The nanobody covered a patch of the tail protein made up of a helix with an exposed tyrosine, the largely nonpolar loop after it, and a rim of polar and charged residues. All structures and binding outcomes here were predicted by computer, and none was measured.

Target: MPITSTAEARNIMNNMAYEGIVAGAIQFVGDEKLTVPEGNIDWCRVQITHVVGNQETLANFNGVRRYNRTGTIIVQCFAPLSDRGFSRAEALAEQAVKVYEGKAGAGGIWFRNVRSVEVGAADGWHQFNAIAEFDYSIKR

Starting nanobody: QVQLQESGGGLVQAGGSLRLSCAASGSTISLYRATWYRQAPGKQREWVATMNLADMTAYASSVEGRFTLSRDNAKNTVYLQMNSLKPEDTAVYYCNLSKIKSSYWGQGTQVTVSS

Folding the sequences together gives this model.
């Protein structure tokens, strides 16, 4: 099914993370401000950022136009500093990399440059990020 | 509307085992992420274990190796097998089934581990 809005694309990419990552919590950046979980929990936060600026494609058949959208999805992966928290945060980011690496999302979302990045330890958490760049088209 | 019923709690001696059940009605459990939480008196709710839609599991470090999360889709029931129980595991255990924007909770089942 073709993608008709950025909200639909965001839902697709968020659902991919929700289904492919197992953690105590997975939070999705959106309308509400998210809080840091308390206690001994491994968790992720998914942030999708579209790049400013839209480009129309030159292909315009039968009154249908294609509008390209591009951006970045970041999955921040956290585990407590205690008992193997470094390895658990790293494993979460690897799960997140596997969600997007070599995959196409529903509606023709492309993912590229999928990678894991060590962020370090701060504020009681070890953190790794999984980062992917995405592209898709909206038809209208 | 999804309703959840936990069972299997009770009093057990340290080192013992219990199996908690979370039976669902109103929808199929395979559509949801399944999570167990626990809450001891005067403490905040604590994450215990989660299973995603692909049956991948994650556990809090305090229970890893002792607790096993599973589900039986034919019985529409999620299980938490708790082995090598310690007094620190004493709590009310809650089952949660969730999707991104919705979640359903059971009423909880009491687990008491005596020394």
């Amino acid at each position: 099914m073709p993608i008709t809005s950025t909200a639909e694309a965001r839902n697709i990419m968020n659902n991919m993370a929700y289904e492919g990552i197992v953690a105590g919590a997975i939070q999705f950046v959106g309308d509400e401000k998210l809080t840091v979980p308390e206690g001994n929990i491994d968790w992720c936060r998914v942030q999708i950022t579209h790049v400013v600026g839209n480009q129309e494609t030159l292909a315009n058949f039968n009154g249908v136009r294609r509008y390209n959208r591009t951006g970045t999805i970041i999955v921040q992966c956290f585990a407590p500093l205690s008992d193997r928290g470094f390895s658990r945060a790293e494993a979460l980011a690897e799960q997140a990399v596997k969600v997007y690496e070599g995959k196409a999302g529903a509606g023709g979302i492309w993912f590229r440059n999928v990678r894991s990045v060590e962020v370090g330890a701060a504020d009681g958490w070890h953190q790794f990020n999984a980062i992917a760049e995405f592209d898709y088209s909206i038809k209208r | 509307q999804v309703q959840l019923q936990e069972s299997g709690g009770g009093l057990v001696q340290a080192g013992g085992s219990l199996r908690l059940s979370c039976a669902a009605s109103g929808s199929t459990i395979s559509l949801y992420r399944a999570t167990w939480y626990r809450q001891a008196p005067g403490k905040q709710r604590e994450w215990v274990a989660t299973m995603n839609l692909a049956d991948m599991t994650a556990y809090a470090s305090s229970v890893e190796g002792r607790f096993t999360l599973s589900r039986d889709n034919a019985k529409n029931t999620v299980y938490l097998q708790m082995n090598s129980l310690k007094p620190e595991d004493t709590a009310v255990y809650y089952c949660n089934l969730s999707k991104i924007k919705s979640s359903y909770w059971g009423q909880g089942t009491q687990v008491t581990v005596s020394s």

Numbering is sequential along each chain, with no antibody scheme applied. Each variant was compared with the parent sequence, meaning the best design up to that point.

## Variant 1: positions 52 and 100

The binder received tryptophan in place of Asn52 (CDR2) and phenylalanine in place of Ile100 (CDR3). Asn52 had hydrogen-bonded to the target's Glu19 backbone and touched Val22, while Ile100 lay against Asn14, Asn15, Tyr18 and Phe28. The calculation strongly disfavored the pair. No reliable binding mode emerged, and either large ring may have crowded the interface.

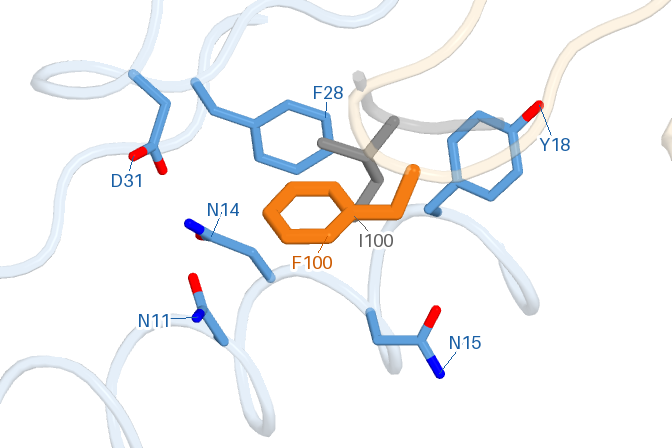
Phenylalanine (orange) in place of Ile100 (gray), with target residues including Tyr18 and Phe28 in blue. Throughout, dashed lines are the polar contacts of just the one model drawn; the description keeps to bonds found in a majority of the models.

## Variant 2: positions 98 and 100

CDR3 took leucine in place of Ile100, beside the target helix, and histidine in place of Ser98, which had hydrogen-bonded to target Tyr18 through backbone and side chain. The prediction hardly moved, so the parent sequence stayed. Histidine kept both bonds, and leucine still met Tyr18 and Phe28, perhaps enough to preserve the fit.

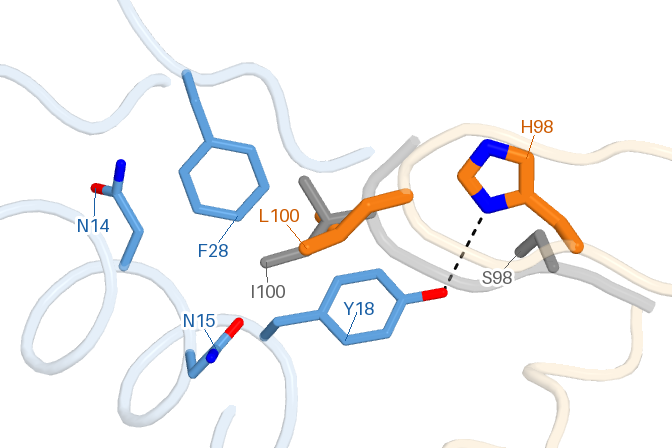
Leucine in place of Ile100 and histidine in place of Ser98, with target Tyr18 and Phe28.

## Variant 3: positions 59 and 98

Phenylalanine went in place of Tyr59, a CDR2 residue without a stable contact, and tyrosine in place of Ser98, the partner of target Tyr18. This variant came out behind in the prediction. Phe59 only grazed target Asp42, and Tyr98 lost both hydrogen bonds to Tyr18, plausibly the greater cost.

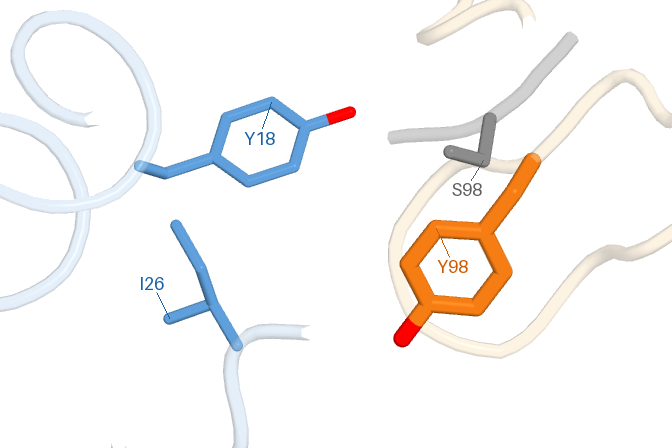
Tyrosine in place of Ser98, with target Tyr18 and Ile26.

## Variant 4: positions 33 and 50

This variant had lysine in place of Arg33 (CDR1) and leucine in place of Thr50 (CDR2). Arg33 had hydrogen-bonded to the target backbone at Tyr18 and Ile21, and Thr50 rested on Val22. The pair fell far behind in the prediction. The complex was too uncertain to interpret, although leucine may have been too large beside Val22.

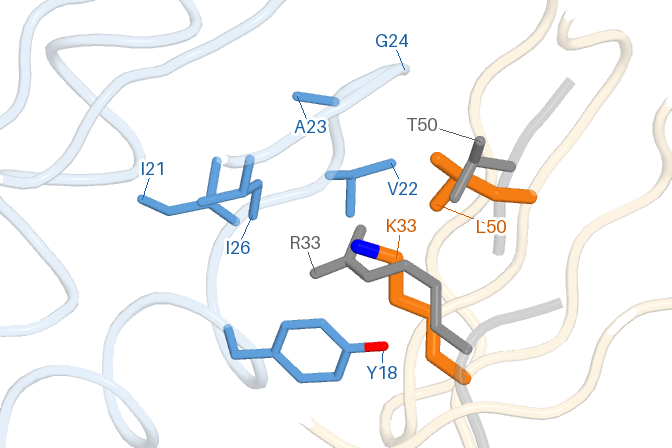
Lysine in place of Arg33 and leucine in place of Thr50, with target Tyr18, Ile21 and Val22.

## Variant 5: positions 50 and 99

Proline went in place of Thr50, against target Val22, and tryptophan in place of Lys99, whose backbone bonded to target Tyr18. The calculation heavily disfavored the result. The binder could not be placed with confidence. Proline may have distorted its strand, but the tryptophan could also have been responsible.

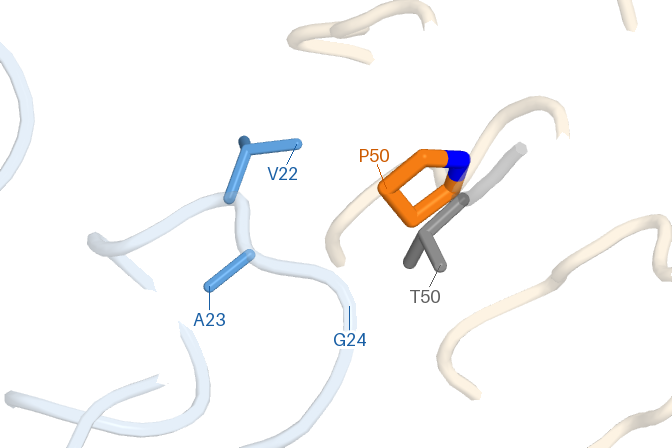
Proline in place of Thr50, with target Val22, Ala23 and Gly24.

## Variant 6: position 100

The only substitution was arginine in place of Ile100, which lay on the target's helix and Phe28. It was favored by the calculation and entered the parent sequence. Arginine kept the packing on Asn14, Tyr18 and Phe28, hydrogen-bonded to Asn11 and Asn15, and formed a salt bridge with Asp31. A polar tip probably suited this polar rim better than isoleucine did. Binder Tyr59 and Glu64 also engaged target Arg88, so the gain need not have been local.

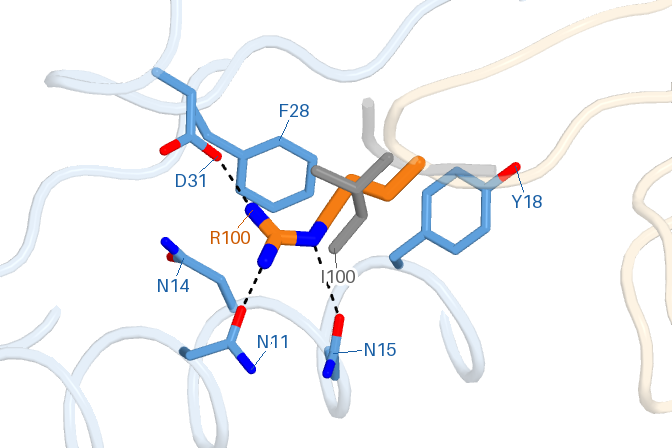
Arginine in place of Ile100, with target Asn11, Asn15, Tyr18 and Asp31.

## Variant 7: positions 54 and 57

CDR2 received lysine in place of Ala54, which had no lasting contact, and isoleucine in place of Thr57, which skimmed target Val22. The variant came out ahead in the prediction, and both substitutions were kept. Lys54 leaned on target Glu19, binder Met56 reached Gly20, and Ile57 remained marginal. Positive charge near Glu19 may have helped, though neither substitution was tested alone.

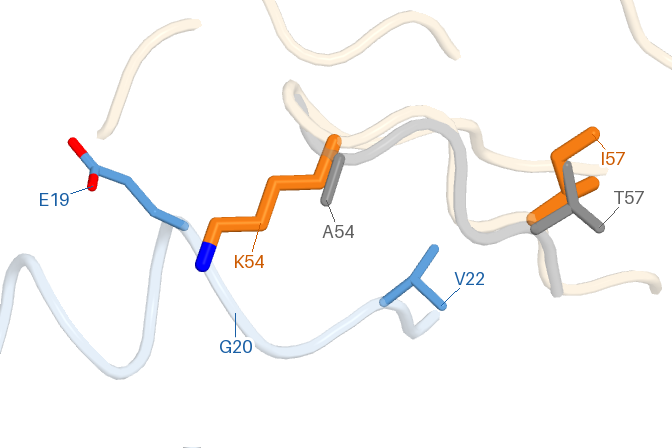
Lysine in place of Ala54 and isoleucine in place of Thr57, with target Glu19, Gly20 and Val22.

## Variant 8: positions 50 and 100

Phenylalanine went in place of Thr50, on target Val22, and histidine in place of Arg100, which reached Asn11, Tyr18, Phe28 and Asp31. The prediction put this variant far behind. As with the earlier Thr50 substitutions, no dependable complex formed, suggesting little tolerance there, although each came with a second change.

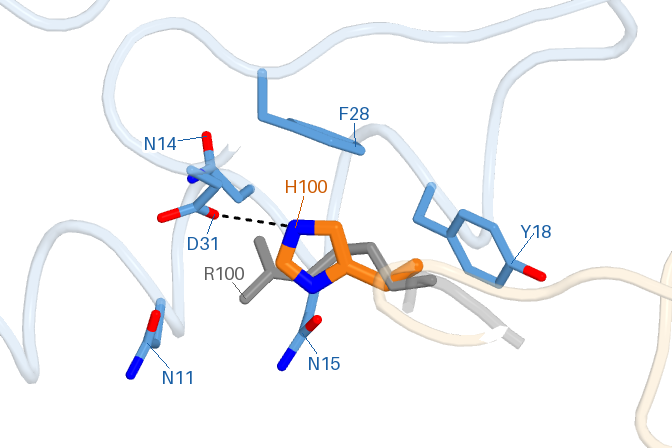
Histidine in place of Arg100, with target Tyr18, Phe28 and Asp31.

## Variant 9: positions 31 and 33

CDR1 took glycine in place of Leu31, which had no regular partner, and glutamine in place of Arg33, which bonded to the target backbone at Tyr18 and Ile21. The calculation favored the pair, and both joined the parent sequence. Gln33 lost those bonds but stayed against Tyr18, which binder Leu53 now touched too. The loops may have settled better, but the contacts did not clearly explain the gain.

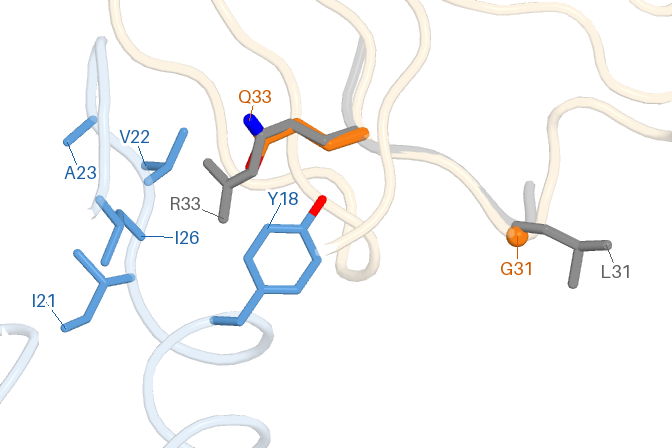
Glutamine in place of Arg33 and glycine in place of Leu31, with target Tyr18 and Ile21.

## Variant 10: position 98

Valine went in place of Ser98, which now held target Tyr18 through its backbone alone. The substitution was disfavored by the calculation. That bond survived, leaving no obvious cause, though valine's branching close to the backbone may have strained CDR3.

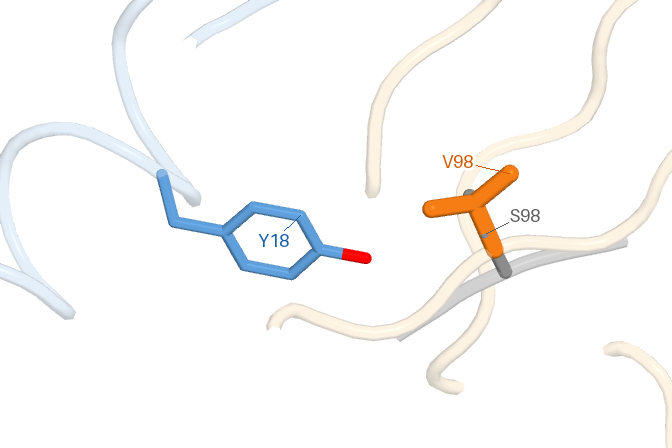
Valine in place of Ser98, with target Tyr18.

## Variant 11: positions 52 and 100

The binder had arginine in place of Asn52, which bonded to the target backbone at Glu19 and Ile21, and tyrosine in place of Arg100, the partner of target Asp31. It came out far behind in the prediction. Tyr100 made extensive contacts, including hydrogen bonds to Asn11, Asn14 and Asp31. Arg52 kept Glu19 but lost Ile21 and Val22, and binder Leu53 and Lys54 lost their packing, so a disturbed CDR2 seemed the likelier cause.

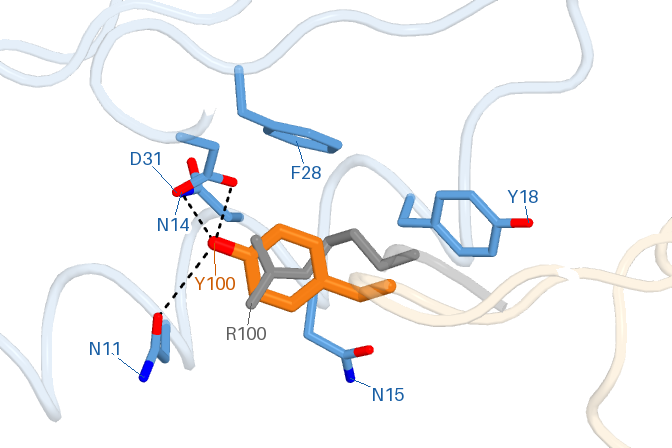
Tyrosine in place of Arg100, with target Asn11, Asn14 and Asp31.

## Variant 12: positions 59 and 101

Glutamine went in place of Tyr59, whose backbone bonded to target Arg88, and arginine in place of Lys101, which brushed target Asp31. The prediction was level, and neither was kept. The backbone bond persisted, and Arg101 gained a salt bridge to Asp31, perhaps redundant beside that of Arg100.

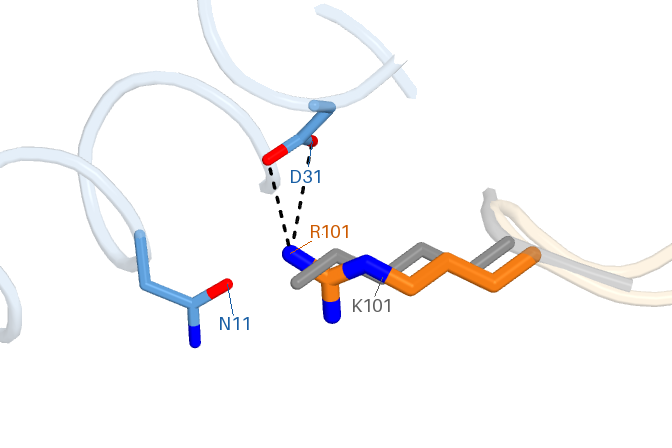
Arginine in place of Lys101, with target Asn11 and Asp31.

## Variant 13: positions 53 and 57

CDR2 carried valine in place of Leu53, which touched target Tyr18, and tyrosine in place of Ile57, at the edge of target Val22. The calculation showed no real preference, so the parent sequence stood. Val53 shifted to Glu19 and Tyr57 stayed peripheral, suggesting that both positions were permissive.

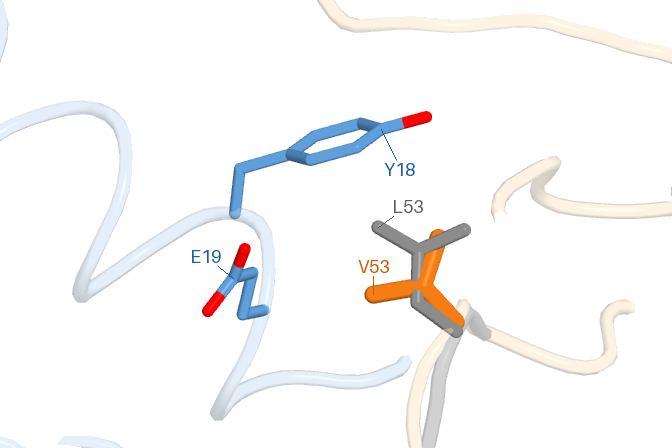
Valine in place of Leu53, with target Tyr18 and Glu19.

## Variant 14: positions 58 and 98

Leucine went in place of Ala58, a CDR2 contact of target Val22, and glycine in place of Ser98, bonded to target Tyr18. The variant roughly tied in the prediction and was set aside. Leu58 additionally reached Ala23 and Asp42 without evident benefit. Gly98 kept the backbone bond, which needs no side chain.

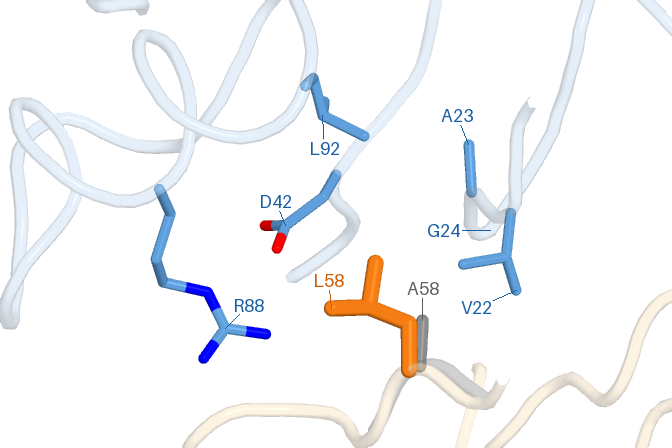
Leucine in place of Ala58, with target Val22, Ala23 and Asp42.

## Variant 15: positions 53 and 100

The binder received isoleucine in place of Leu53, on target Tyr18, and glutamate in place of Arg100, which spanned the target's helix and Asp31. The prediction was about even, and the parent sequence was retained. Ile53 touched Tyr18 and Glu19, but Glu100 merely grazed Tyr18, and binder Ser98 lost its backbone bond. The contacts did not explain the tie, which cautioned against treating the arginine's network as essential.

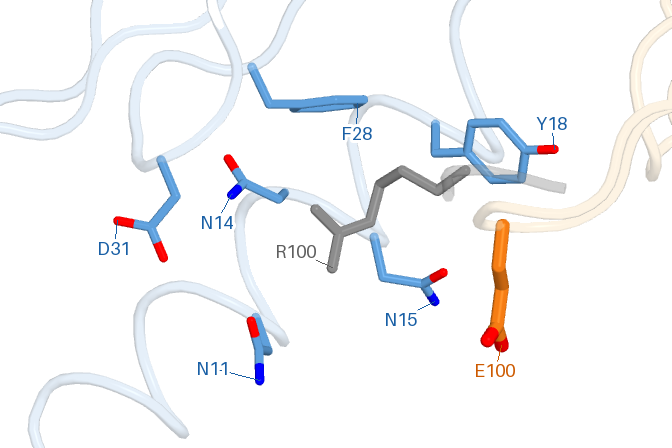
Glutamate in place of Arg100, with target Tyr18, Phe28 and Asp31.

## What the predictions favored

The best design was variant 9, far ahead of the start in predicted binding and with a confidently modelled interface. It carried the new residues Gly31, Gln33, Lys54, Ile57 and Arg100.

Final nanobody: QVQLQESGGGLVQAGGSLRLSCAASGSTISGYQATWYRQAPGKQREWVATMNLKDMIAYASSVEGRFTLSRDNAKNTVYLQMNSLKPEDTAVYYCNLSKRKSSYWGQGTQVTVSS

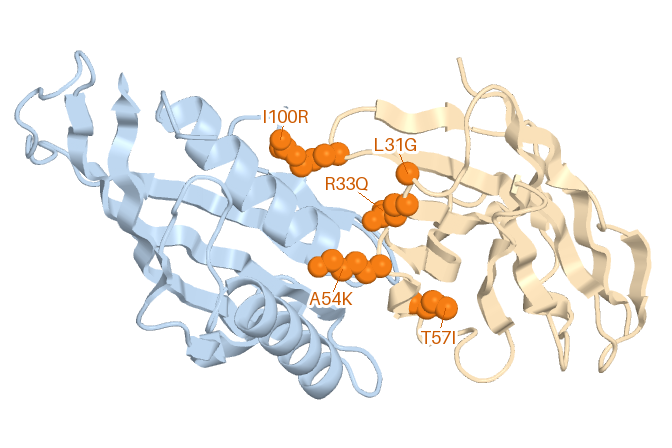
The final complex, with the target pale blue, the binder pale orange and the substituted side chains as orange spheres.

The predictions favored compact binder residues around the target's Val22 loop: Thr50 and Asn52 packed there and hydrogen-bonded to its backbone, flanked by nonpolar Met56 and Ala58. In the framework, Trp47 covered target Gly24, Ile41 and Asp42, Ser61 bonded to Asn40, and Glu64 paired with Arg84 and Arg88, though none of these was varied.

Around target Tyr18, the interface rested on binder Gln33, an aliphatic residue at 53, the backbone at 98, and Arg100. That arginine was the only substitution favored on its own, although glutamate was tolerated alongside Ile53. Lysine near target Glu19 and the smaller CDR1 residues were favored only within pairs.

The calculations argued against valine, and probably tyrosine, at binder position 98. Above all, though always in paired substitutions, they disfavored larger residues or proline at 50 and bulky replacements for Asn52.